The starting design was a 63-residue minibinder that laid its first helix and third strand against the G domain of the GTPase Obg from Buchnera aphidicola subsp. Baizongia pistaciae. All structures and binding outcomes here were computed, and none came from an experiment.

Target: AHVGTLGLPNSGKSTLVRNISNAKTKIANYPFTTLKPVLGTVKINHKEFFVIADIPGLIQGASHGIGLGYQFLKHLERCHLLLHIIDISQINFKNTITNIHVILDELKTYNKILHNKPIWFVFNKIDLIDDIDINTKLKSILEKLGSIQQYFLISAIKKTGLKKIVKKIYDFLK

Starting design: MDEEEIEIAEIHRDLMAPYLEEKGMEDAEMSVKKYKNEKGNTVYEVFAKKGDKEIKLATVEEE

The two are predicted to dock like this:
């Protein structure tokens, strides 16, 4: 089973993939793209695992089909779950909400399958702001996003909250 | 194949199913070659084979 990641550059997607993985991450090279995704493996037990991927630059060019990005979109359609990683420490709160909508609108533009994928929100970098500010920003974001299936508060670099998200992902993929 | 090679093959059969379908190789046999590169990092090369046709699907390097 495959989990895809979404988010702006510097949202911490790459750090999350590396730190949530309990095996060495791998950089992949495919004949249909110049993008080099980072693949993480999260092993639950001896026989069960899921893959989580960081695909740099996917969102930026997808609406115009940059080179072989179209075939990557086909692979993303086979993911069971998408994680949308958001840097909650950003000072400019209005830009954070705007950027979330930009990414969601890009998925809608690509096709219905990607738009209808389950998307969970992962609010990253909680280590950089205090709890009061986190709660204030989160409340405002959730009000503007409306119905959200699932969200998490984490620090990918500090590995805070990763065990909980792994358990929820595993339970969902079963 | 060893356990890790089997995992990598399984991952890539699933991930690259559309590519394999475009090549007429959706039912191809998967194989993996494992070696150390010049930096000492483990590298996996993933192949699909059907009859006389063999294509390389991926080169995967451990960090």
């Amino acid at each position: 089973a495959h989990v895809g990641t979404l988010g702006l550059p510097n949202s911490g997607k790459s750090t999350l993939v590396r730190n949530i993985s309990n095996a060495k991450t791998k950089i992949a090279n495919y004949p249909f793209t110049t993008l080099k995704p980072v693949l993480g493996t999260v092993k639950i037990n001896h026989k069960e695992f899921f893959v989580i991927a960081d695909i740099p630059g996917l969102i930026q060019g997808a609406s115009h089909g940059i080179g072989l990005g179209y075939q990557f979109l086909k692979h993303l359609e086979r993911c069971h779950l998408l994680l949308h990683i958001i840097d909650i420490s950003q000072i400019n709160f209005k830009n954070t909400i705007t950027n979330i909508h930009v990414i969601l609108d890009e998925l809608k533009t690509y096709n219905k399958i990607l738009h209808n994928k389950p998307i969970w929100f992962v609010f990253n970098k909680i280590d950089l702001i205090d709890d009061i500010d986190i709660n204030t920003k989160l409340k405002s974001i959730l009000e503007k996003l409306g119905s959200i299936q699932q969200y998490f508060l984490i620090s990918a670099i500090k590995k805070t909250g990763l065990k909980k998200i792994v358990k929820k992902i595993y339970d969902f993929l079963k | 194949m060893d356990e890790e090679e089997i995992e990598i093959a399984e991952i890539h059969r699933d991930l690259m199913a559309p590519y394999l379908e475009e090549k007429g190789m959706e039912d191809a046999e998967m194989s993996v070659k494992k070696y150390k590169n010049e930096k000492g990092n483990t590298v996996y090369e993933v192949f699909a084979k059907k009859g006389d046709k063999e294509i390389k699907l991926a080169t995967v390097e451990e960090e």

The binder's helix ran from the target's Lys43, Phe49 and Val51, past Tyr30 and Phe32, to Gln71, Lys74 and Arg78. Its strand made backbone hydrogen bonds with the target's Thr25, Ile27 and Asn29, and ended in a salt bridge to Arg18. Each variant was built on the best design so far, the incumbent. Below, mutated residues are the binder's and their contact partners are the target's.

The first variant had methionine in place of Ala17 and valine in place of Pro18. Both old helix residues rested against Arg78, and the proline also met Lys74. According to the model, the pair likely had no effect on binding. Met17 only grazed Arg78 and Val18 kept Lys74, suggesting that greasier side chains had little to gain beside these charged residues.

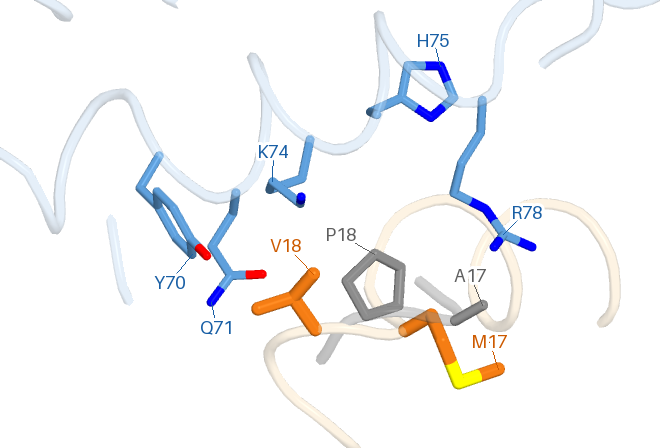
Valine for Pro18 and methionine for Ala17 near the target's Lys74 and Arg78, with old side chains gray, new ones orange and target residues blue. Each close-up shows one of several predicted models, with close polar atoms joined by dashes; the description keeps to bonds found in a majority of the models.

Next came methionine in place of Glu10, which brushed Phe49, and threonine in place of Asp14, which lay against His2. Binding was expected to be on par with the incumbent's. Met10 found no steady partner and Thr14 kept His2, so neither acidic group seemed essential in this pose.

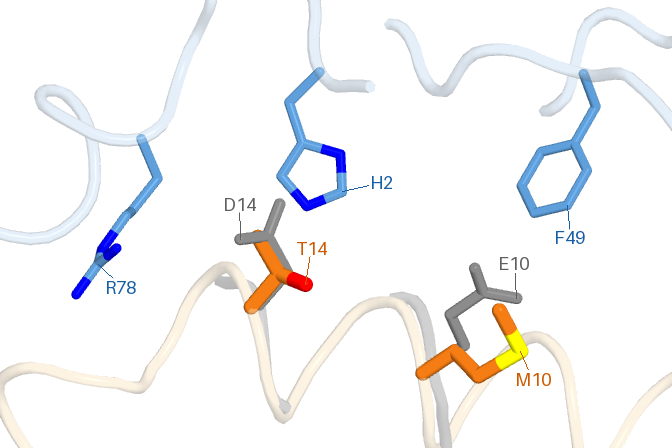
Threonine for Asp14 and methionine for Glu10, with the target's His2, Phe49 and Arg78.

Another variant carried tyrosine in place of Ile11, which sat on Phe49 and Val51, and tryptophan in place of Ala58, which met Tyr30 from the strand. The predicted result was a large loss of binding. The model could not place the binder reliably. One or both rings may have been too bulky for a closely fitted site.

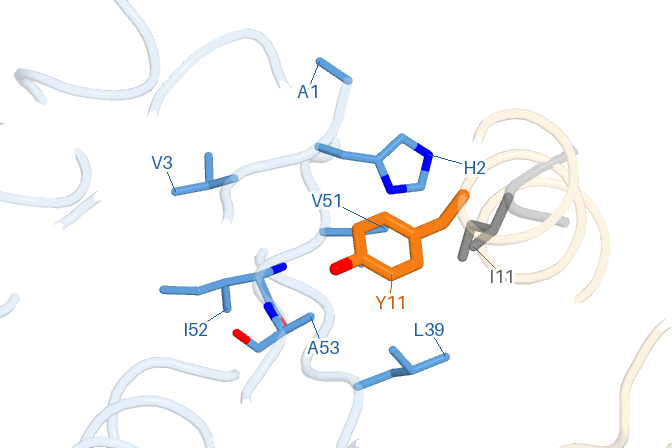
Tyrosine for Ile11, laid onto the earlier pose, near the target's His2, Leu39 and Val51.

Four mutations then came together: asparagine in place of Asp14, tyrosine in place of Leu57, aspartate in place of Glu62 and phenylalanine in place of Glu63. Asp14 had touched His2, Leu57 had skimmed Asn29 through Pro31, and Glu62 had leaned on Lys26. Glu63 had held the Arg18 salt bridge and hydrogen bonds to Thr25. On this prediction, binding was weaker. Asn14 lost its partner, and Tyr57 and Asp62 made only glancing contact. Phe63 lay against Lys26 and Ile27 but gave up those polar bonds, a plausible cost, and the binder's Glu22 lost its salt bridge to Lys74.

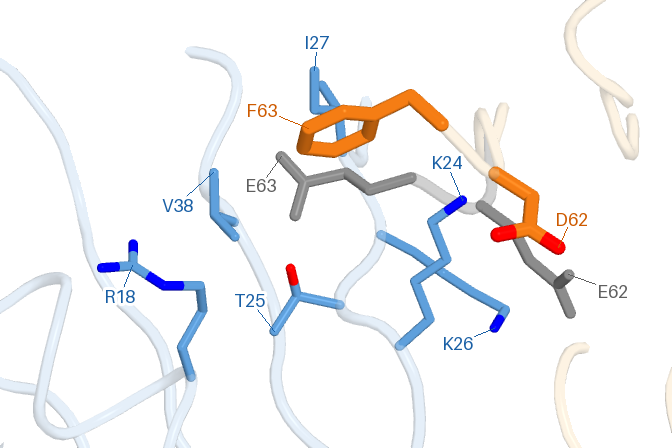
Phenylalanine for Glu63 and aspartate for Glu62, with the target's Arg18, Thr25, Lys26 and Ile27.

The following variant had glutamate in place of Asp14, isoleucine in place of both Leu15 and Thr59, and phenylalanine in place of Met16. Asp14 had met His2, Leu15 had met Tyr30 and His75, and Met16 had met Tyr30 and Phe32, while Thr59 bonded through its backbone to Asn29. Set against the incumbent, its computed binding was inferior. Glu14 gained a hydrogen bond to His2, Ile15 moved to His2, Leu39 and Val51, and Phe16 kept only Tyr30. Ile59 paired with Lys26 instead, hinting that the strand had slipped, and the binder's Glu22 again lost its bridge to Lys74.

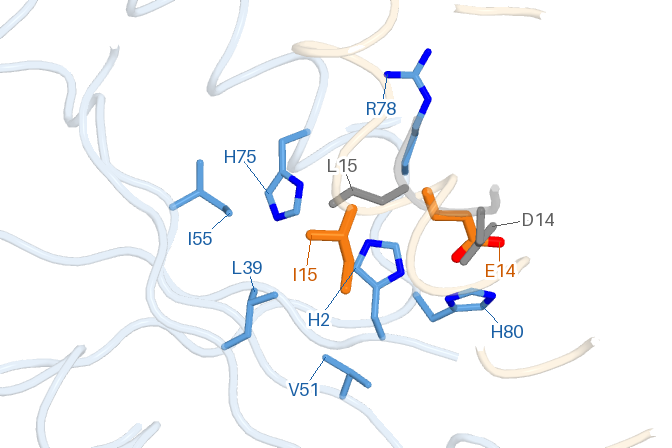
Isoleucine for Leu15 and glutamate for Asp14, with the target's His2, Leu39, Val51 and His75.

With isoleucine in place of Met16, which contacted Tyr30 and Phe32, and tryptophan in place of Glu62, which lay along Lys26, predicted affinity fell sharply. No dependable pose emerged. A branched residue might fit the aromatic patch poorly, and tryptophan removed a charge suited to the nearby lysines, but the two effects could not be separated.

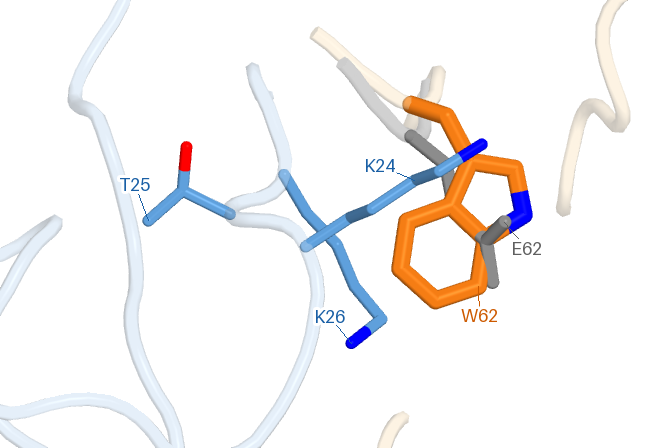
Tryptophan for Glu62 beside the target's Lys24, Thr25 and Lys26.

Alanine then went in place of both Ile11, which covered Phe49 and Val51, and Leu15, which reached Tyr30 and His75. The model indicated that this likely diminished binding. The binder took a different pose, with Ala11 touching Val51 and bonding through its backbone to Ala1, and Ala15 touching Leu39. The larger hydrophobic side chains had probably helped seat the helix.

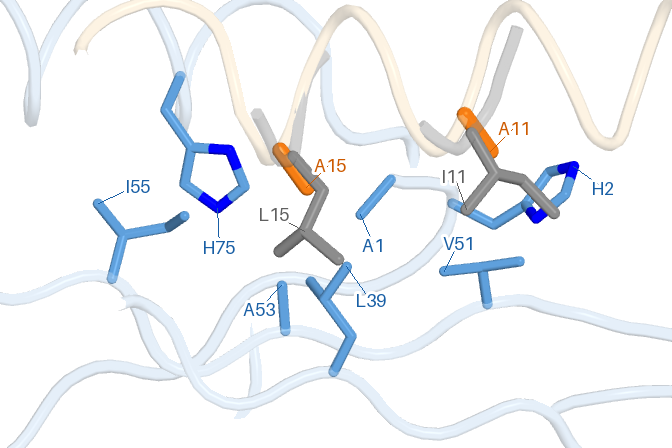
Alanine for Leu15 and Ile11, with the old binder laid onto the new pose, near the target's Ala1, Leu39 and Val51.

The next variant had lysine in place of Ile6, glutamine in place of His12, histidine in place of Tyr19 and phenylalanine in place of Tyr44. Ile6 had no steady partner, His12 hydrogen-bonded to Tyr30, Tyr19 touched Pro31, Phe32 and Gln71, and Tyr44 met Lys26. Binding was expected to be stronger than the incumbent's, and all four mutations were carried forward. Lys6 stayed free, Gln12 preserved the Tyr30 bond, His19 rested on Phe32 and Phe44 kept Lys26. The binder's Leu15, Pro18 and Glu22 each lost an interaction, so the contacts did not explain the gain.

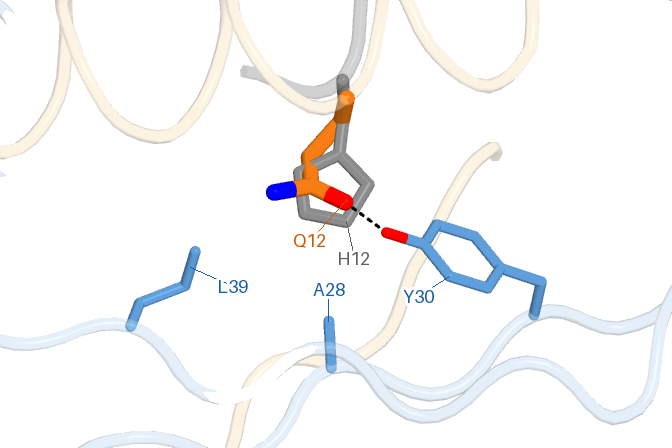
Glutamine for His12, with the old binder laid onto the new pose, beside the target's Ala28, Tyr30 and Leu39.

On that incumbent came phenylalanine in place of Glu3, tryptophan in place of Asp14, isoleucine in place of Thr59 and glutamine in place of Val60. Glu3 now touched Phe49, and Asp14 met His75 and formed a salt bridge with Arg78. Thr59 paired with Asn29, and Val60 sat on Lys26 and Ala28. The modelled result was a severe loss of binding, with the binder's placement left uncertain. Trading a salt bridge for a bulky ring, or making the strand's valine polar, could have been responsible.

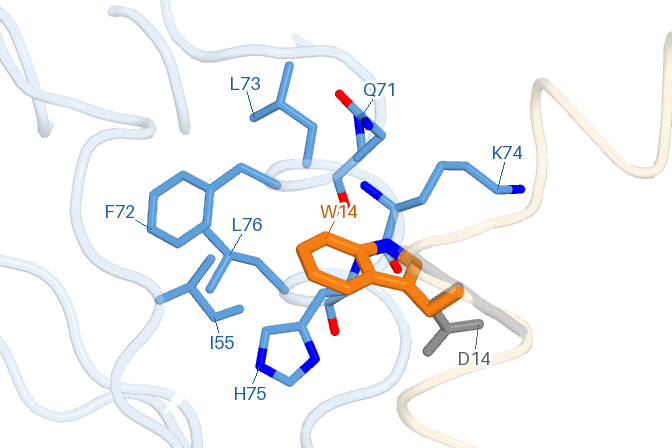
Tryptophan for Asp14, laid onto the earlier pose, near the target's Gln71, Phe72 and His75.

Lysine was tried in place of Glu21, which just reached Tyr70, with aspartate in place of Glu63, the partner of Arg18, Thr25 and Ile27. On this prediction, the pair made binding weaker. Lys21 had no steady contact. Asp63 kept the salt bridge and the backbone bond but lost the other hydrogen bond to Thr25. Its shorter reach may have mattered, as may the charge reversal at position 21 facing a basic target.

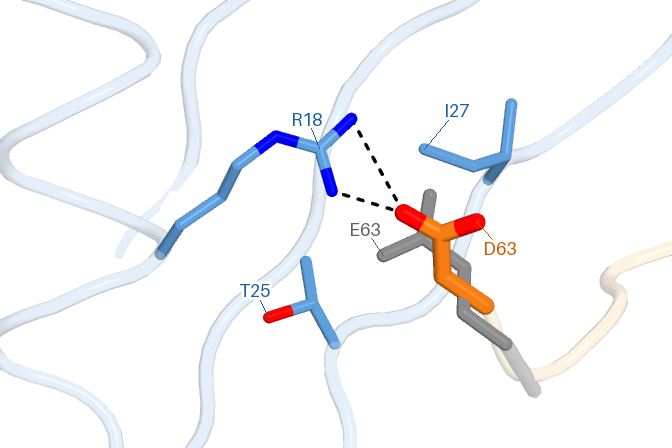
Aspartate for Glu63, with the target's Arg18, Thr25 and Ile27.

Another variant had valine in place of Leu15, by then against Ile55 and Gln71, and isoleucine in place of Thr59, still paired with Asn29. Its computed binding was indistinguishable from the incumbent's. Val15 touched Tyr30 and Ile55, and Ile59 kept the Asn29 bond, which as a backbone interaction did not require threonine.

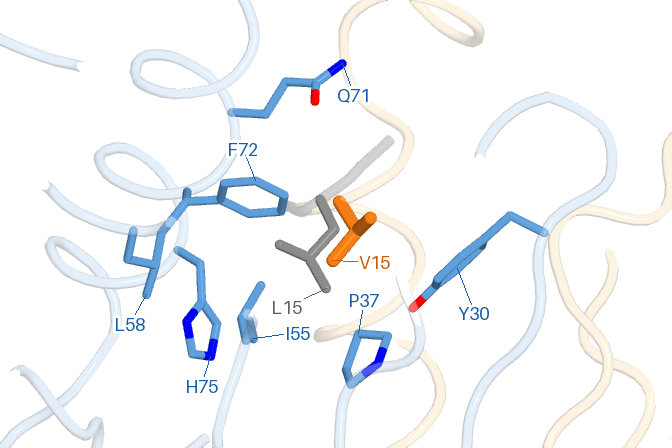
Valine for Leu15 among the target's Tyr30, Ile55 and Gln71.

With methionine in place of Leu15, which met Ile55 and Gln71, and serine in place of Pro18, which also met Gln71, predicted affinity rose. This variant became the incumbent. Met15 reached His2, Pro37, Leu39, Phe72 and His75, while Ser18 lay against Lys74. Elsewhere the binder's Met16 gained Phe72, Ala17 met Arg78 and Glu22 regained its hydrogen bond to Gln71. The flexible methionine probably filled the hollow better, though removing a proline may also have relaxed the helix.

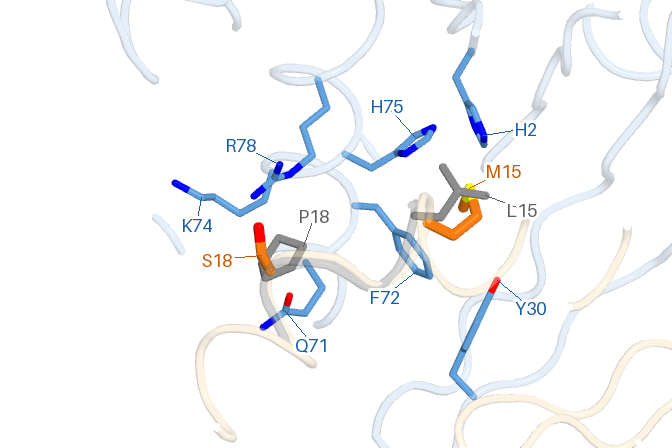
Methionine for Leu15 and serine for Pro18, with the old binder laid onto the new pose, near the target's His2, Phe72, Lys74 and His75.

Tyrosine then went in place of His19, which touched Phe32 and made a backbone hydrogen bond with Gln71, alongside isoleucine in place of Thr59, the partner of Asn29. The model suggested that binding was likely much diminished. Tyr19 merely rested on Gln71, Ile59 lost steady contact, and the binder's Met16 left Phe72. Since Ile59 had been tolerated earlier, tyrosine was the likelier cause, although on a changed background.

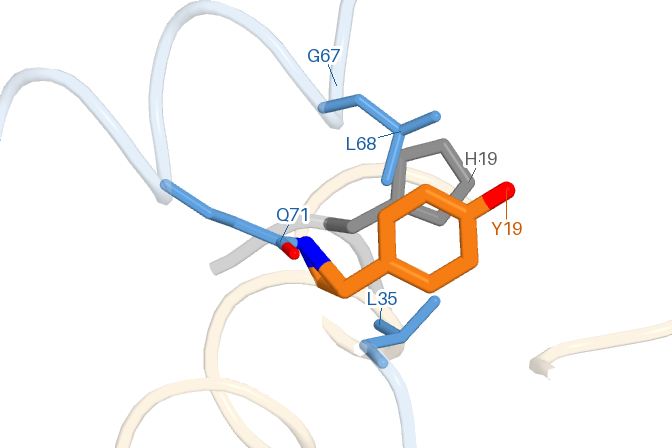
Tyrosine for His19, with the old binder laid onto the new pose, near the target's Leu68 and Gln71.

Tyrosine in place of His19, the partner of Phe32 and Gln71, was also combined with valine in place of Met15, which lay among His2, Pro37, Leu39, Phe72 and His75. Binding was expected to be far weaker than the incumbent's. Val15 reached only Tyr30, and Tyr19 scarcely met Gln71. The binder's Asp14, Met16 and Ala17 lost partners despite a few new contacts along the interface. Valine was probably too short for the hollow, and tyrosine again appeared to disturb the helix.

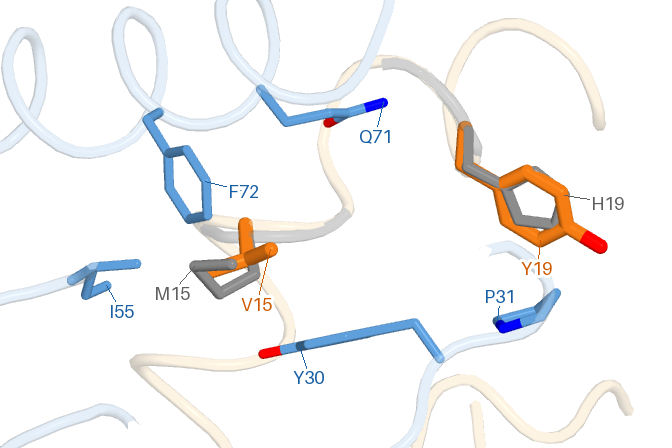
Valine for Met15 and tyrosine for His19, with the old binder laid onto the new pose, near the target's Tyr30, Gln71 and Phe72.

Aspartate in place of Glu7 and alanine in place of Glu63 altered the residues that formed salt bridges with Lys43 and Arg18, respectively. The predicted result was a loss of binding. Asp7 kept its neighbor Phe49, and Ala63 kept Ile27 and the backbone bond to Thr25. Both salt bridges disappeared, suggesting that glutamate's charge and reach mattered at one or both sites.

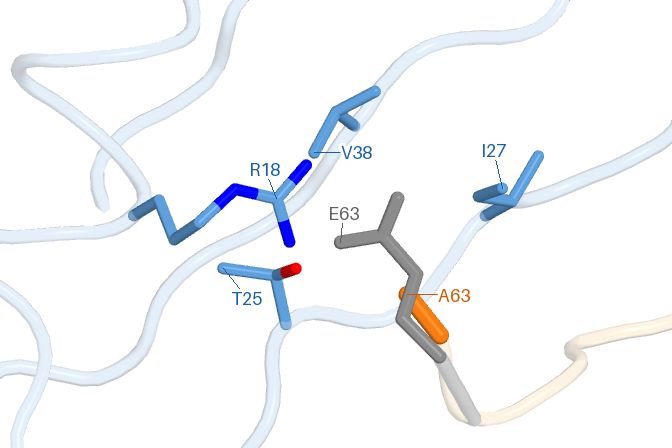
Alanine for Glu63, with the target's Arg18, Thr25 and Ile27.

A further variant had leucine in place of both Asp14 and Glu61, phenylalanine in place of Leu57 and aspartate in place of Glu63. Asp14 had touched His2, Leu57 had brushed Tyr30 and Pro31, Glu61 had paired with Ile27, and Glu63 had held Arg18 and Thr25. On this prediction, binding was much weaker, and no trustworthy pose was found. Losing two acidic groups and shortening another may have suited this basic surface poorly.

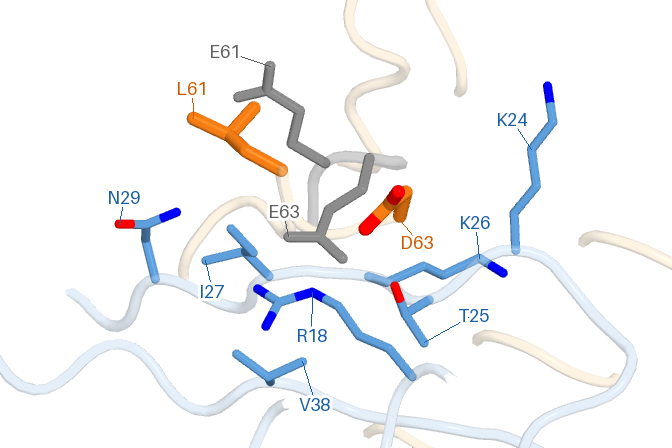
Aspartate for Glu63 and leucine for Glu61, laid onto the earlier pose, near the target's Arg18, Thr25, Lys26 and Ile27.

The best design overall carried Lys6, Gln12, Met15, Ser18, His19 and Phe44. It was predicted to bind far better than the starting design, with a confidently modelled interface.

Final design: MDEEEKEIAEIQRDMMASHLEEKGMEDAEMSVKKYKNEKGNTVFEVFAKKGDKEIKLATVEEE

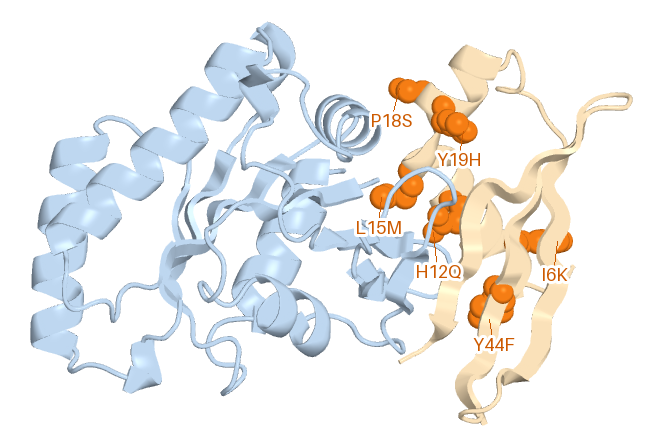
The final complex, with the target pale blue, the binder pale orange and side chains that differ from the start as orange spheres.

The predictions favored a helix with a long, flexible hydrophobic residue at binder position 15, reaching the target's Pro37, Leu39 and Phe72. It was flanked by isoleucine at 11 on the target's Val51 and methionine at 16 on its Tyr30, Phe32 and Phe72. They also favored a hydrogen-bonding side chain at 12 for the target's Tyr30 and, in the final setting, serine at 18 and histidine rather than tyrosine at 19. The strand was best left paired with the target's Thr25, Ile27 and Asn29, with glutamates at binder positions 7 and 63 reaching its Lys43 and Arg18.

The changes to avoid were bulky aromatics at binder positions 11, 14, 58 or 62, cutting 11 and 15 down to alanine, and shortening or removing those glutamates. Because every mutation came with others, these preferences remained inferences from combinations.